Target, a MarR family transcriptional regulator from Microbacteriaceae: MPLTVVRREHMHLYAREPRSRAAKNAVEALLRLQHAEEQQLEQARKESGLTKNEFHAVRYMLQAHRDGRLMGPKDLAVMLNVSNASVTKIVDGLVKKGDFVRAPHPTDRRAQVLEPTVQAARKIDDAYARYHRAVVEVIDHLPKEDNDVLTRTLEQVTNALTATDPAGAFEDEYVVEDEDATDDDSDDAQPPNLRILA

Starting binder, a nanobody of 118 residues: QVQLVESGGGLVQAGGSLRLSCAASGSDFIIAAFGWYRQAPGKQRDFLAVINWAGLTEYADSVKGRFTISRDNAKNTAYLQMNSLKVEDTAVYYCAASEFSWRSFDYWGQGTQVTVSS

The two are predicted to dock like this:
Amino acid sequence: MPLTVVRREHMHLYAREPRSRAAKNAVEALLRLQHAEEQQLEQARKESGLTKNEFHAVRYMLQAHRDGRLMGPKDLAVMLNVSNASVTKIVDGLVKKGDFVRAPHPTDRRAQVLEPTVQAARKIDDAYARYHRAVVEVIDHLPKEDNDVLTRTLEQVTNALTATDPAGAFEDEYVVEDEDATDDDSDDAQPPNLRILA
Amino acid sequence: QVQLVESGGGLVQAGGSLRLSCAASGSDFIIAAFGWYRQAPGKQRDFLAVINWAGLTEYADSVKGRFTISRDNAKNTAYLQMNSLKVEDTAVYYCAASEFSWRSFDYWGQGTQVTVSS
């Protein structure tokens, strides 16, 4: 029933409803963008041949490599929220595919670290490049004043979501001081999404 | 609009070292990939090294072990540390960058001359 979907959006988004048709349209456009982003990344994941857990494991490993953090299978099990048995299968599969390699821990001979390969990096970069190229193509064709308004508006919304300690109204919403958001088990490829409660 | 500026080229004796820099300006975004290429007179442009945003690198066999690519994401700058230089390393060295992936490079620098004397 169409009203049920509209009600969920209104109940989820609005402690107070947007005051105009234009404001409502803008909020709805943000929701559609979030959904399109999620669908695009899911399609890119499927095309890479990676399972959902493999895709997230590679993404986490690339982020750790960027940050100079060493990660082993136990770290991945925590980040993926899976059992040690499950992470062993995930890692073995990724090593067999050529997406991970095992390396000795530099200071603890009993520990193993995992390293992402160039192949894994290309899979993830290709997945995000399609999304980012589409967004940039649109942005590059906008007038400067439109991009200035867009930037200011999106920054204001972002600051409101991250600088304020949100009430308990939004499940999975993170606060600024919660930089290590604990919860990216969903198939989202971005920082925690704005979640709409039913 | 991304613009790439190379620096650090010059004259060096064989066996010596040079460090090239490539600063990307005109973008607040982290560059997805930086690459280094070189072109000797009368030759085609050769791939040397590439580094992506996560720090993953690939090298041409001819320079593996002697050259090291690195990057500073906060400065949007890439570096090429060149050790044990040989006369055949004499070339114009080009920086390349891509905003999205390392399948192809969208931006190229003007190049910097490296001359290795015997």
């Amino acid at each position: 029933m169409p009203l049920t979907v509209v009600r969920r959006e209104h109940m989820h988004l609005y402690a107070r409803e947007p005051r105009s048709r234009a404001a409502k349209n803008a909020v709805e456009a943000l929701l559609r963008l979030q959904h399109a982003e999620e669908q695009q990344l899911e399609q890119a994941r499927k095309e890479s041949g990676l399972t959902k857990n493999e895709f997230h494991a590679v993404r986490y490993m690339l982020q750790a490599h960027r940050d100079g953090r060493l990660m082993g299978p136990k770290d991945l099990a925590v980040m993926l929220n899976v059992s040690n048995a499950s992470v062993t299968k995930i890692v073995d599969g990724l090593v067999k595919k050529g997406d991970f390699v095992r390396a000795p821990h530099p200071t603890d001979r009993r520990a193993q670290v995992l390293e992402p390969t160039v192949q894994a990096a290309r899979k993830i970069d290709d997945a995000y490049a399609r999304y980012h190229r589409a967004v940039v193509e649109v942005i590059d064709h906008l007038p400067k004043e439109d991009n200035d308004v867009l930037t200011r508006t999106l920054e204001q919304v972002t600051n409101a979501l991250t600088a304020t300690d949100p009430a308990g109204a939004f499940e999975d919403e993170y606060v600024v001081e919660d930089e290590d958001a604990t919860d990216d088990d969903s198939d989202d490829a971005q920082p925690p999404n704005l979640r709409i409660l039913a | 609009q991304v613009q790439l500026v190379e620096s650090g080229g010059g004259l060096v004796q064989a066996g010596g070292s040079l460090r090239l820099s490539c600063a990307a300006s005109g973008s607040d975004f982290i560059i997805a990939a930086f690459g280094w290429y070189r072109q000797a007179p009368g030759k085609q442009r050769d791939f040397l090294a590439v580094i992506n945003w996560a720090g993953l690198t690939e090298y041409a066999d001819s320079v593996k072990g002697r050259f090291t690519i690195s990057r500073d994401n906060a400065k949007n700058t890439a570096y090429l540390q060149m050790n044990s230089l040989k006369v055949e390393d004499t070339a114009v060295y080009y920086c390349a960058a891509s905003e999205f992936s390392w399948r192809s490079f969208d931006y190229w620098g003007q190049g910097t001359q490296v001359t290795v004397s015997s």

The site was mostly helical. It comprised target residues L62, H65 and R66, the nonhelical P116 and T117, and a stretch from V118 to D140 that mixed small aliphatic side chains with histidine, arginine and aspartate. Residues are numbered sequentially along each chain, not by an antibody scheme. All structures and binding outcomes here were computed from models of the complex, not measured.

## Candidate 1: E58A and F100V

These mutations removed a charge from the binder's CDR2 and an aromatic ring from CDR3. The starting design, the first running best, could not be placed reliably on the target, so neither old residue had known partners. The pair was predicted to be deleterious. Its placement was also uncertain, and the two effects could not be separated.

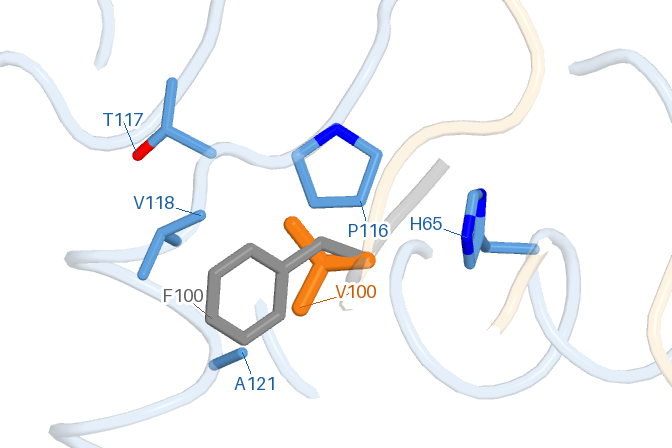
F100V near target H65, P116, T117, V118 and A121 in superimposed models, with the old side chain gray, the new one orange and target residues blue. Only one of the repeated predictions is pictured each time, with dashes for its possible hydrogen bonds; a bond that most other predictions lack is treated as absent in the text.

## Candidate 2: W102Y

In CDR3 of the starting design, W102, whose contacts were likewise undefined, became a smaller aromatic residue. The calculation disfavored the mutation. The complex remained ill defined, leaving no contacts to explain the result.

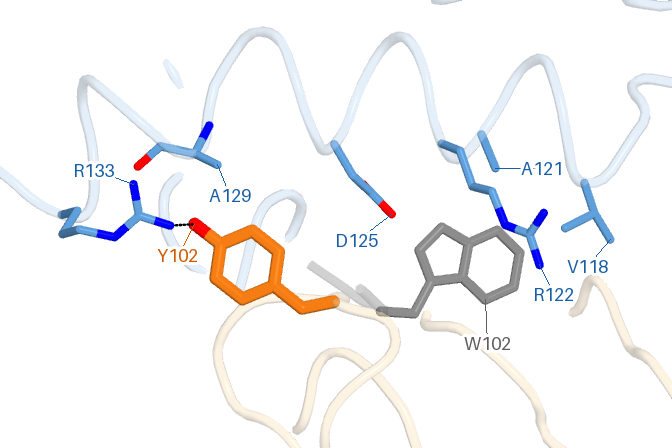
W102Y with target V118, A121, R122, D125, A129 and R133.

## Candidate 3: F100D

The binder's F100, still without assignable partners, was exchanged for a short, acidic side chain. This was expected to hurt binding. No dependable model emerged, although the loss of hydrophobic surface was a possible cause.

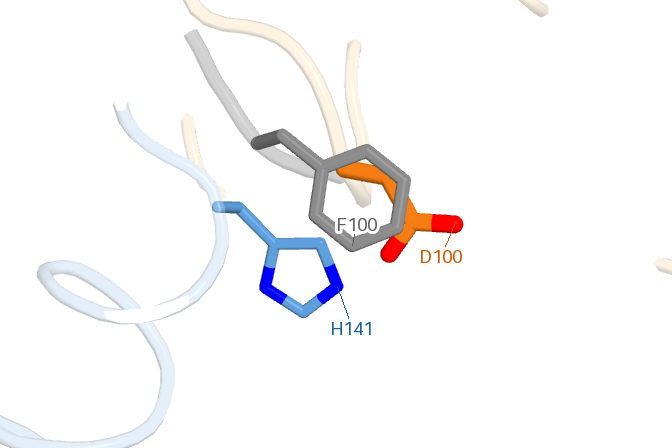
F100D near target H141, with the two designs superimposed.

## Candidate 4: I31L and N52S

I31 in CDR1 became its isomer leucine, and N52 in CDR2 became a smaller polar residue. Neither had established contacts in the starting design. Together they were predicted to be highly beneficial, and this candidate became the running best.

The binder now had a defined position on the target. Yet L31 made no persistent contact with it, and S52 only grazed target A121. The mutations may have acted indirectly, shaping the loops or making room for their neighbors, but neither could be credited alone.

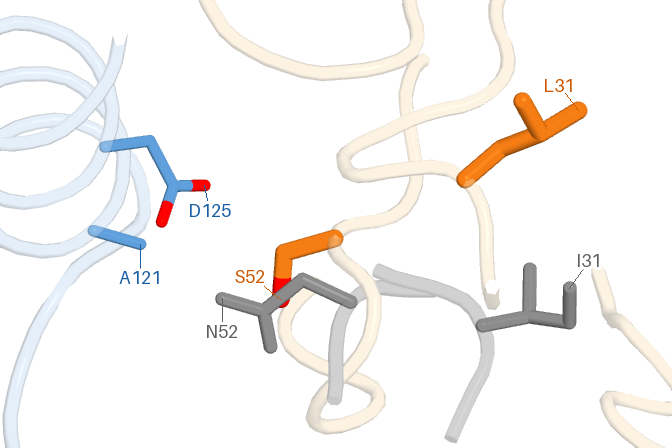
I31L and N52S with target A121 and D125.

## Candidate 5: F29W

On the new running best, F29 in CDR1, which rested against target V136, was enlarged to tryptophan. The mutation was predicted to be neutral and was not kept. W29 still lay against V136, and the binder's W53 picked up a contact with A198 at the target's C terminus. The larger ring apparently added little to what phenylalanine already supplied.

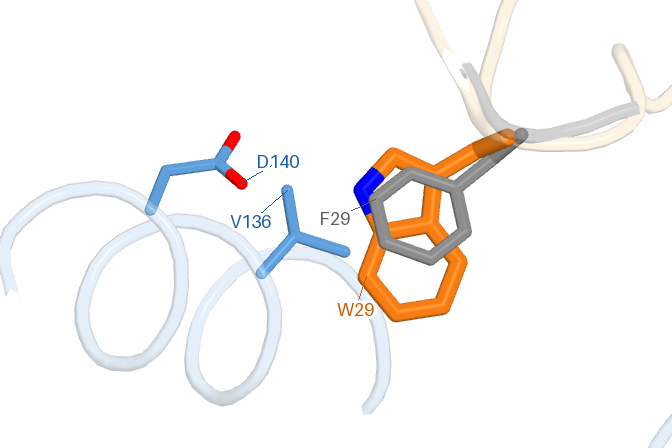
F29W with target V136 and D140.

## Candidate 6: W102P

The binder's W102 lay across target V118, A121, R122 and D125, and hydrogen-bonded to D125. Replacing it with proline was predicted to destabilize the complex severely, and the binder could no longer be placed with confidence.

Tryptophan offers both a broad face for covering a helix and a ring NH that can bond to a carboxylate. Proline has neither and also restricts the backbone. Since tyrosine had been disfavored in the starting design, the size and shape of the indole probably mattered beyond aromaticity alone.

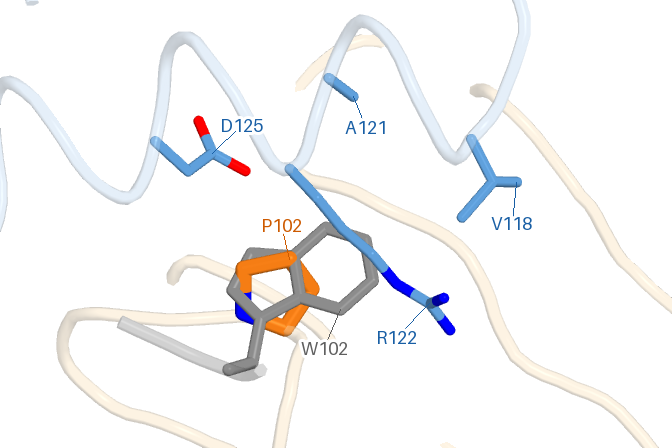
W102P with target V118, A121, R122 and D125.

## Candidate 7: W53Y and L56Y

Two CDR2 residues became tyrosine. W53 had leaned on target R66 and hydrogen-bonded to D125, while L56 had sat against H65 and P116. The calculation strongly disfavored the pair, and the model lost its defined arrangement. Y53 may have failed to span the tryptophan's partners, or Y56 may have been too bulky, but the paired mutations left this open.

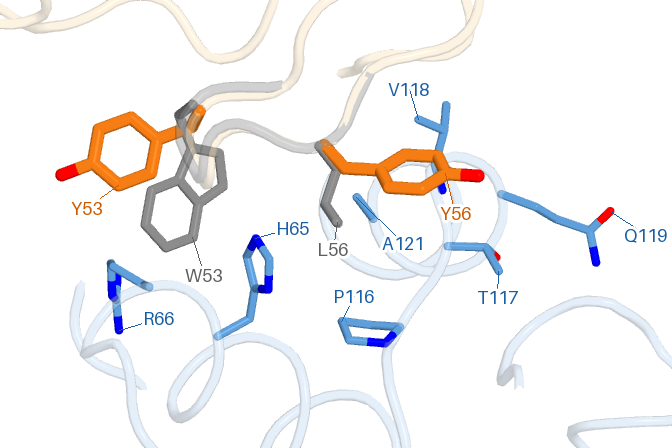
W53Y and L56Y near target H65, R66, P116, T117, V118, Q119 and A121, with the two designs superimposed.

## Candidate 8: F100L

In the running best, F100 covered target A129, H132, R133 and V136, which lie on successive helical turns. Its mutation to leucine was predicted to be harmful. L100 retained A129, H132 and R133 but did not reach V136, and the binder's W53 lost its hydrogen bond to D125. Hydrophobicity alone seemed insufficient here, with the longer, flat ring fitting the patch more fully.

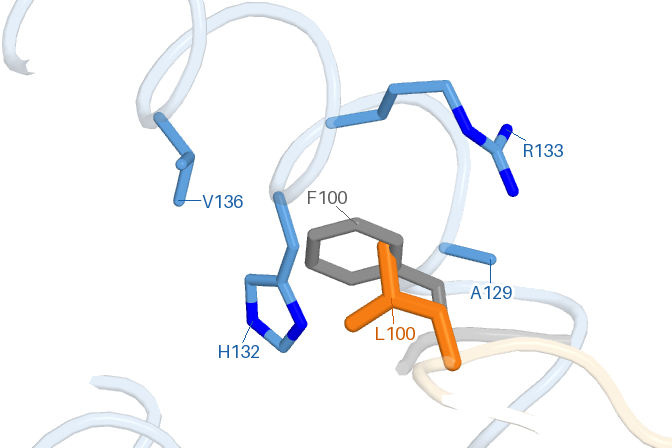
F100L with target A129, H132, R133 and V136.

## Candidate 9: A54P and F100I

A54 in CDR2, which touched target R66, became proline, while F100, on the patch from A129 to V136, became isoleucine. The combination was expected to hurt binding badly, and it gave no reliable complex. A shortfall in packing at position 100 would agree with the leucine result, but proline could also have distorted CDR2.

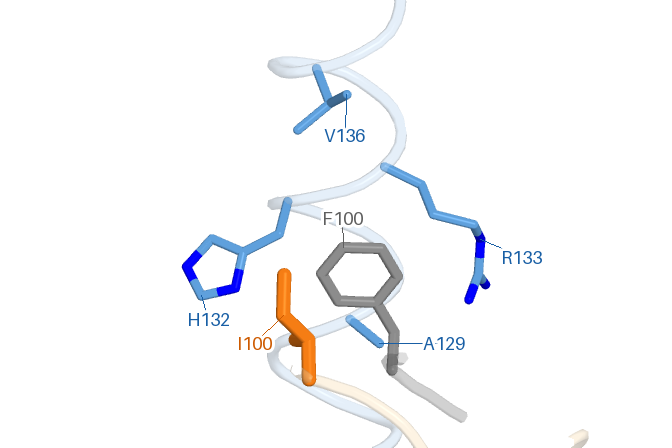
F100I with target A129, H132, R133 and V136.

## Candidate 10: T57S

T57 in CDR2, which only brushed target V118, lost a methyl group. This was predicted to be harmless, though no better, and the running best stood. S57 kept the same glancing contact, while the binder's R103 settled against target D126. The methyl group probably buried too little surface to matter.

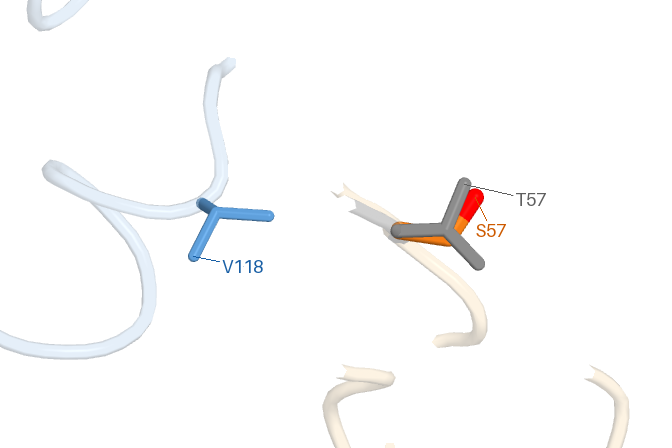
T57S with target V118.

## Candidate 11: F29L

The binder's F29, next to target V136, was changed to a smaller, aliphatic residue. The predicted effect was neutral, and phenylalanine was retained. L29 preserved the contact with V136, suggesting that this position, unlike position 100, did not need a ring.

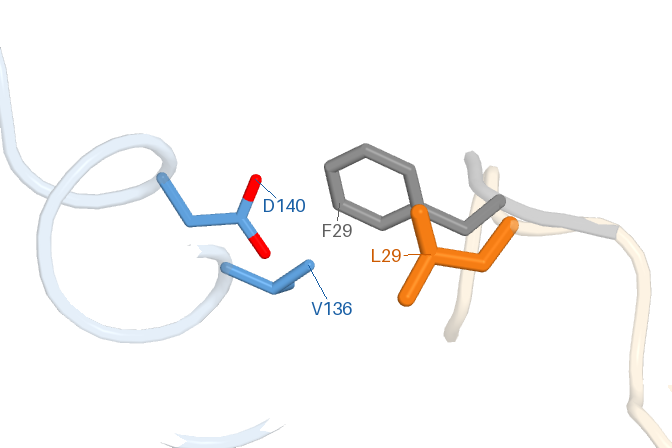
F29L with target V136 and D140.

## Candidate 12: F100R and R103Q

Two CDR3 mutations put a positive charge in place of F100, which covered the patch from A129 to V136, and removed that of R103, which formed a salt bridge with target D126. They were predicted to be strongly deleterious. The binder's placement became uncertain. Arginine at position 100 would have faced target R133 and nonpolar neighbors, a likely mismatch, while the cost of removing the salt bridge could not be isolated.

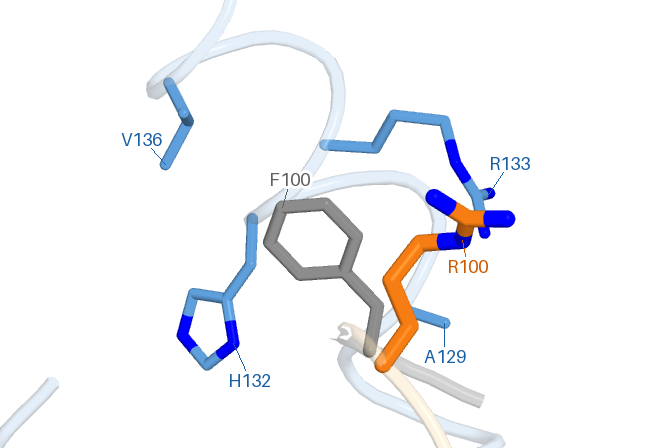
F100R near target A129, H132, R133 and V136, with the two designs superimposed.

## Candidate 13: T57V and F100R

Arginine again replaced F100 on the same patch, this time with valine replacing T57 at the edge of target V118. The pair was predicted to destabilize the complex greatly, and again no trustworthy arrangement was found. F100R was the likelier cause, since it was shared with the previous candidate and position 57 had tolerated serine. It was not tested alone, however.

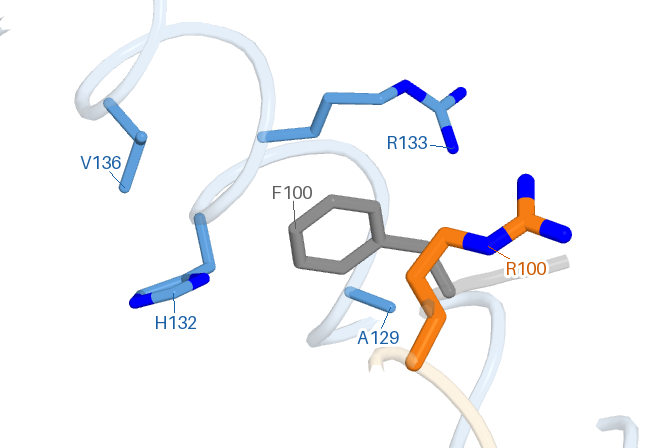
F100R with target A129, H132, R133 and V136.

## Candidate 14: A54Y

The binder's A54, whose methyl group touched target R66, was replaced with a large aromatic residue. The calculation favored this mutation, and the candidate became the running best.

Y54 nestled against target L62 and A121 rather than R66. Its ring probably filled nonpolar space between these two helical segments that alanine could not reach. The gain came even though the binder's D28 now lay near the similarly charged target D140.

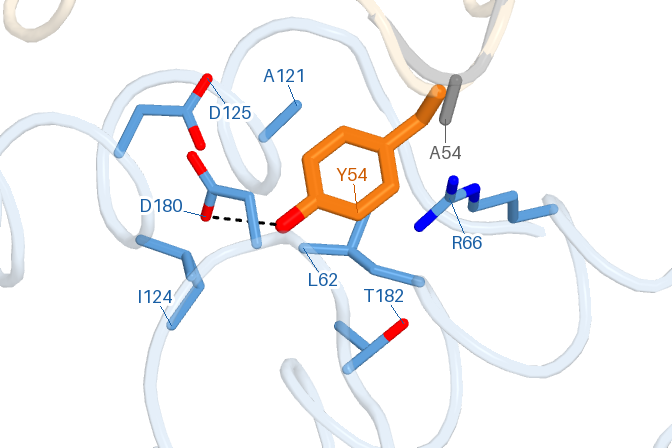
A54Y with target L62, R66, A121, I124, D125, D180 and T182.

## Candidate 15: F29M

With Y54 in place, the binder's F29, still against target V136, became a flexible methionine. The mutation was predicted to be neutral and was not adopted. M29 made only slight contact with V136. The binder's D28 no longer lay close to D140, but W102 lost a backbone hydrogen bond to target R122. These changes may have offset one another at a position that had already proved tolerant.

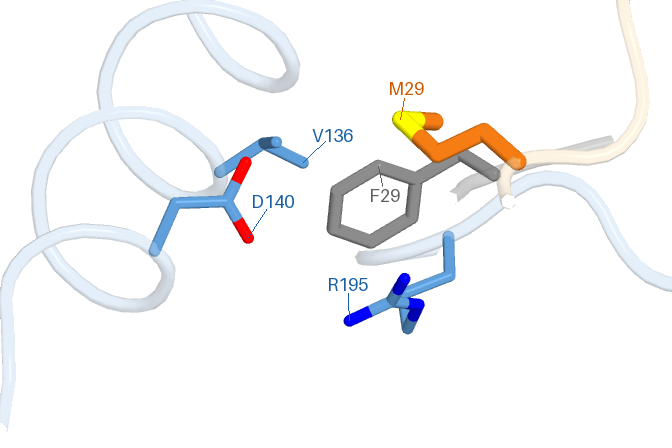
F29M with target V136, D140 and R195.

## What the predictions favor

The best design overall was candidate 14, carrying I31L, N52S and A54Y. It was predicted to bind far better than the starting design, and its interface was modeled with confidence.

Final binder: QVQLVESGGGLVQAGGSLRLSCAASGSDFILAAFGWYRQAPGKQRDFLAVISWYGLTEYADSVKGRFTISRDNAKNTAYLQMNSLKVEDTAVYYCAASEFSWRSFDYWGQGTQVTVSS

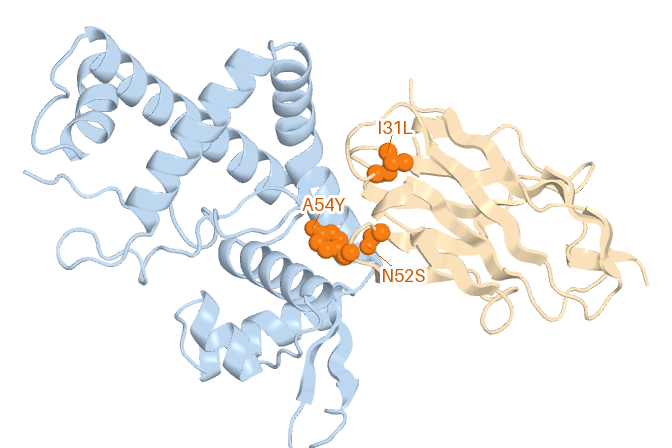
The whole final complex, with the target pale blue, the binder pale orange and the side chains that differ from the start as orange spheres.

The predictions favored aromatic side chains laid along the target's helices. In the binder's CDR3, that meant phenylalanine at 100, covering target A129, H132, R133 and V136, and tryptophan at 102, covering V118, A121, R122 and D125. Hydrogen bonds complemented this packing: W102 bonded to D125, its backbone to R122 and D126, and S101 to D126.

In CDR2, the calculation favored tyrosine over alanine at 54, against target L62 and A121. Beside it, W53 met R66, L56 met H65 and P116, and E58 met V118, although these binder positions were varied only in paired mutations. L31 and S52 were favored as a pair despite little direct contact. Position 29 accepted every sizable hydrophobic residue tried beside V136, and position 57 accepted serine as well as threonine.

The predictions argued against aliphatic or charged replacements for F100, tyrosine or proline in place of W102, and tyrosines at both 53 and 56. The closeness of binder D28 to target D140 remained a possible liability that no mutation tested directly.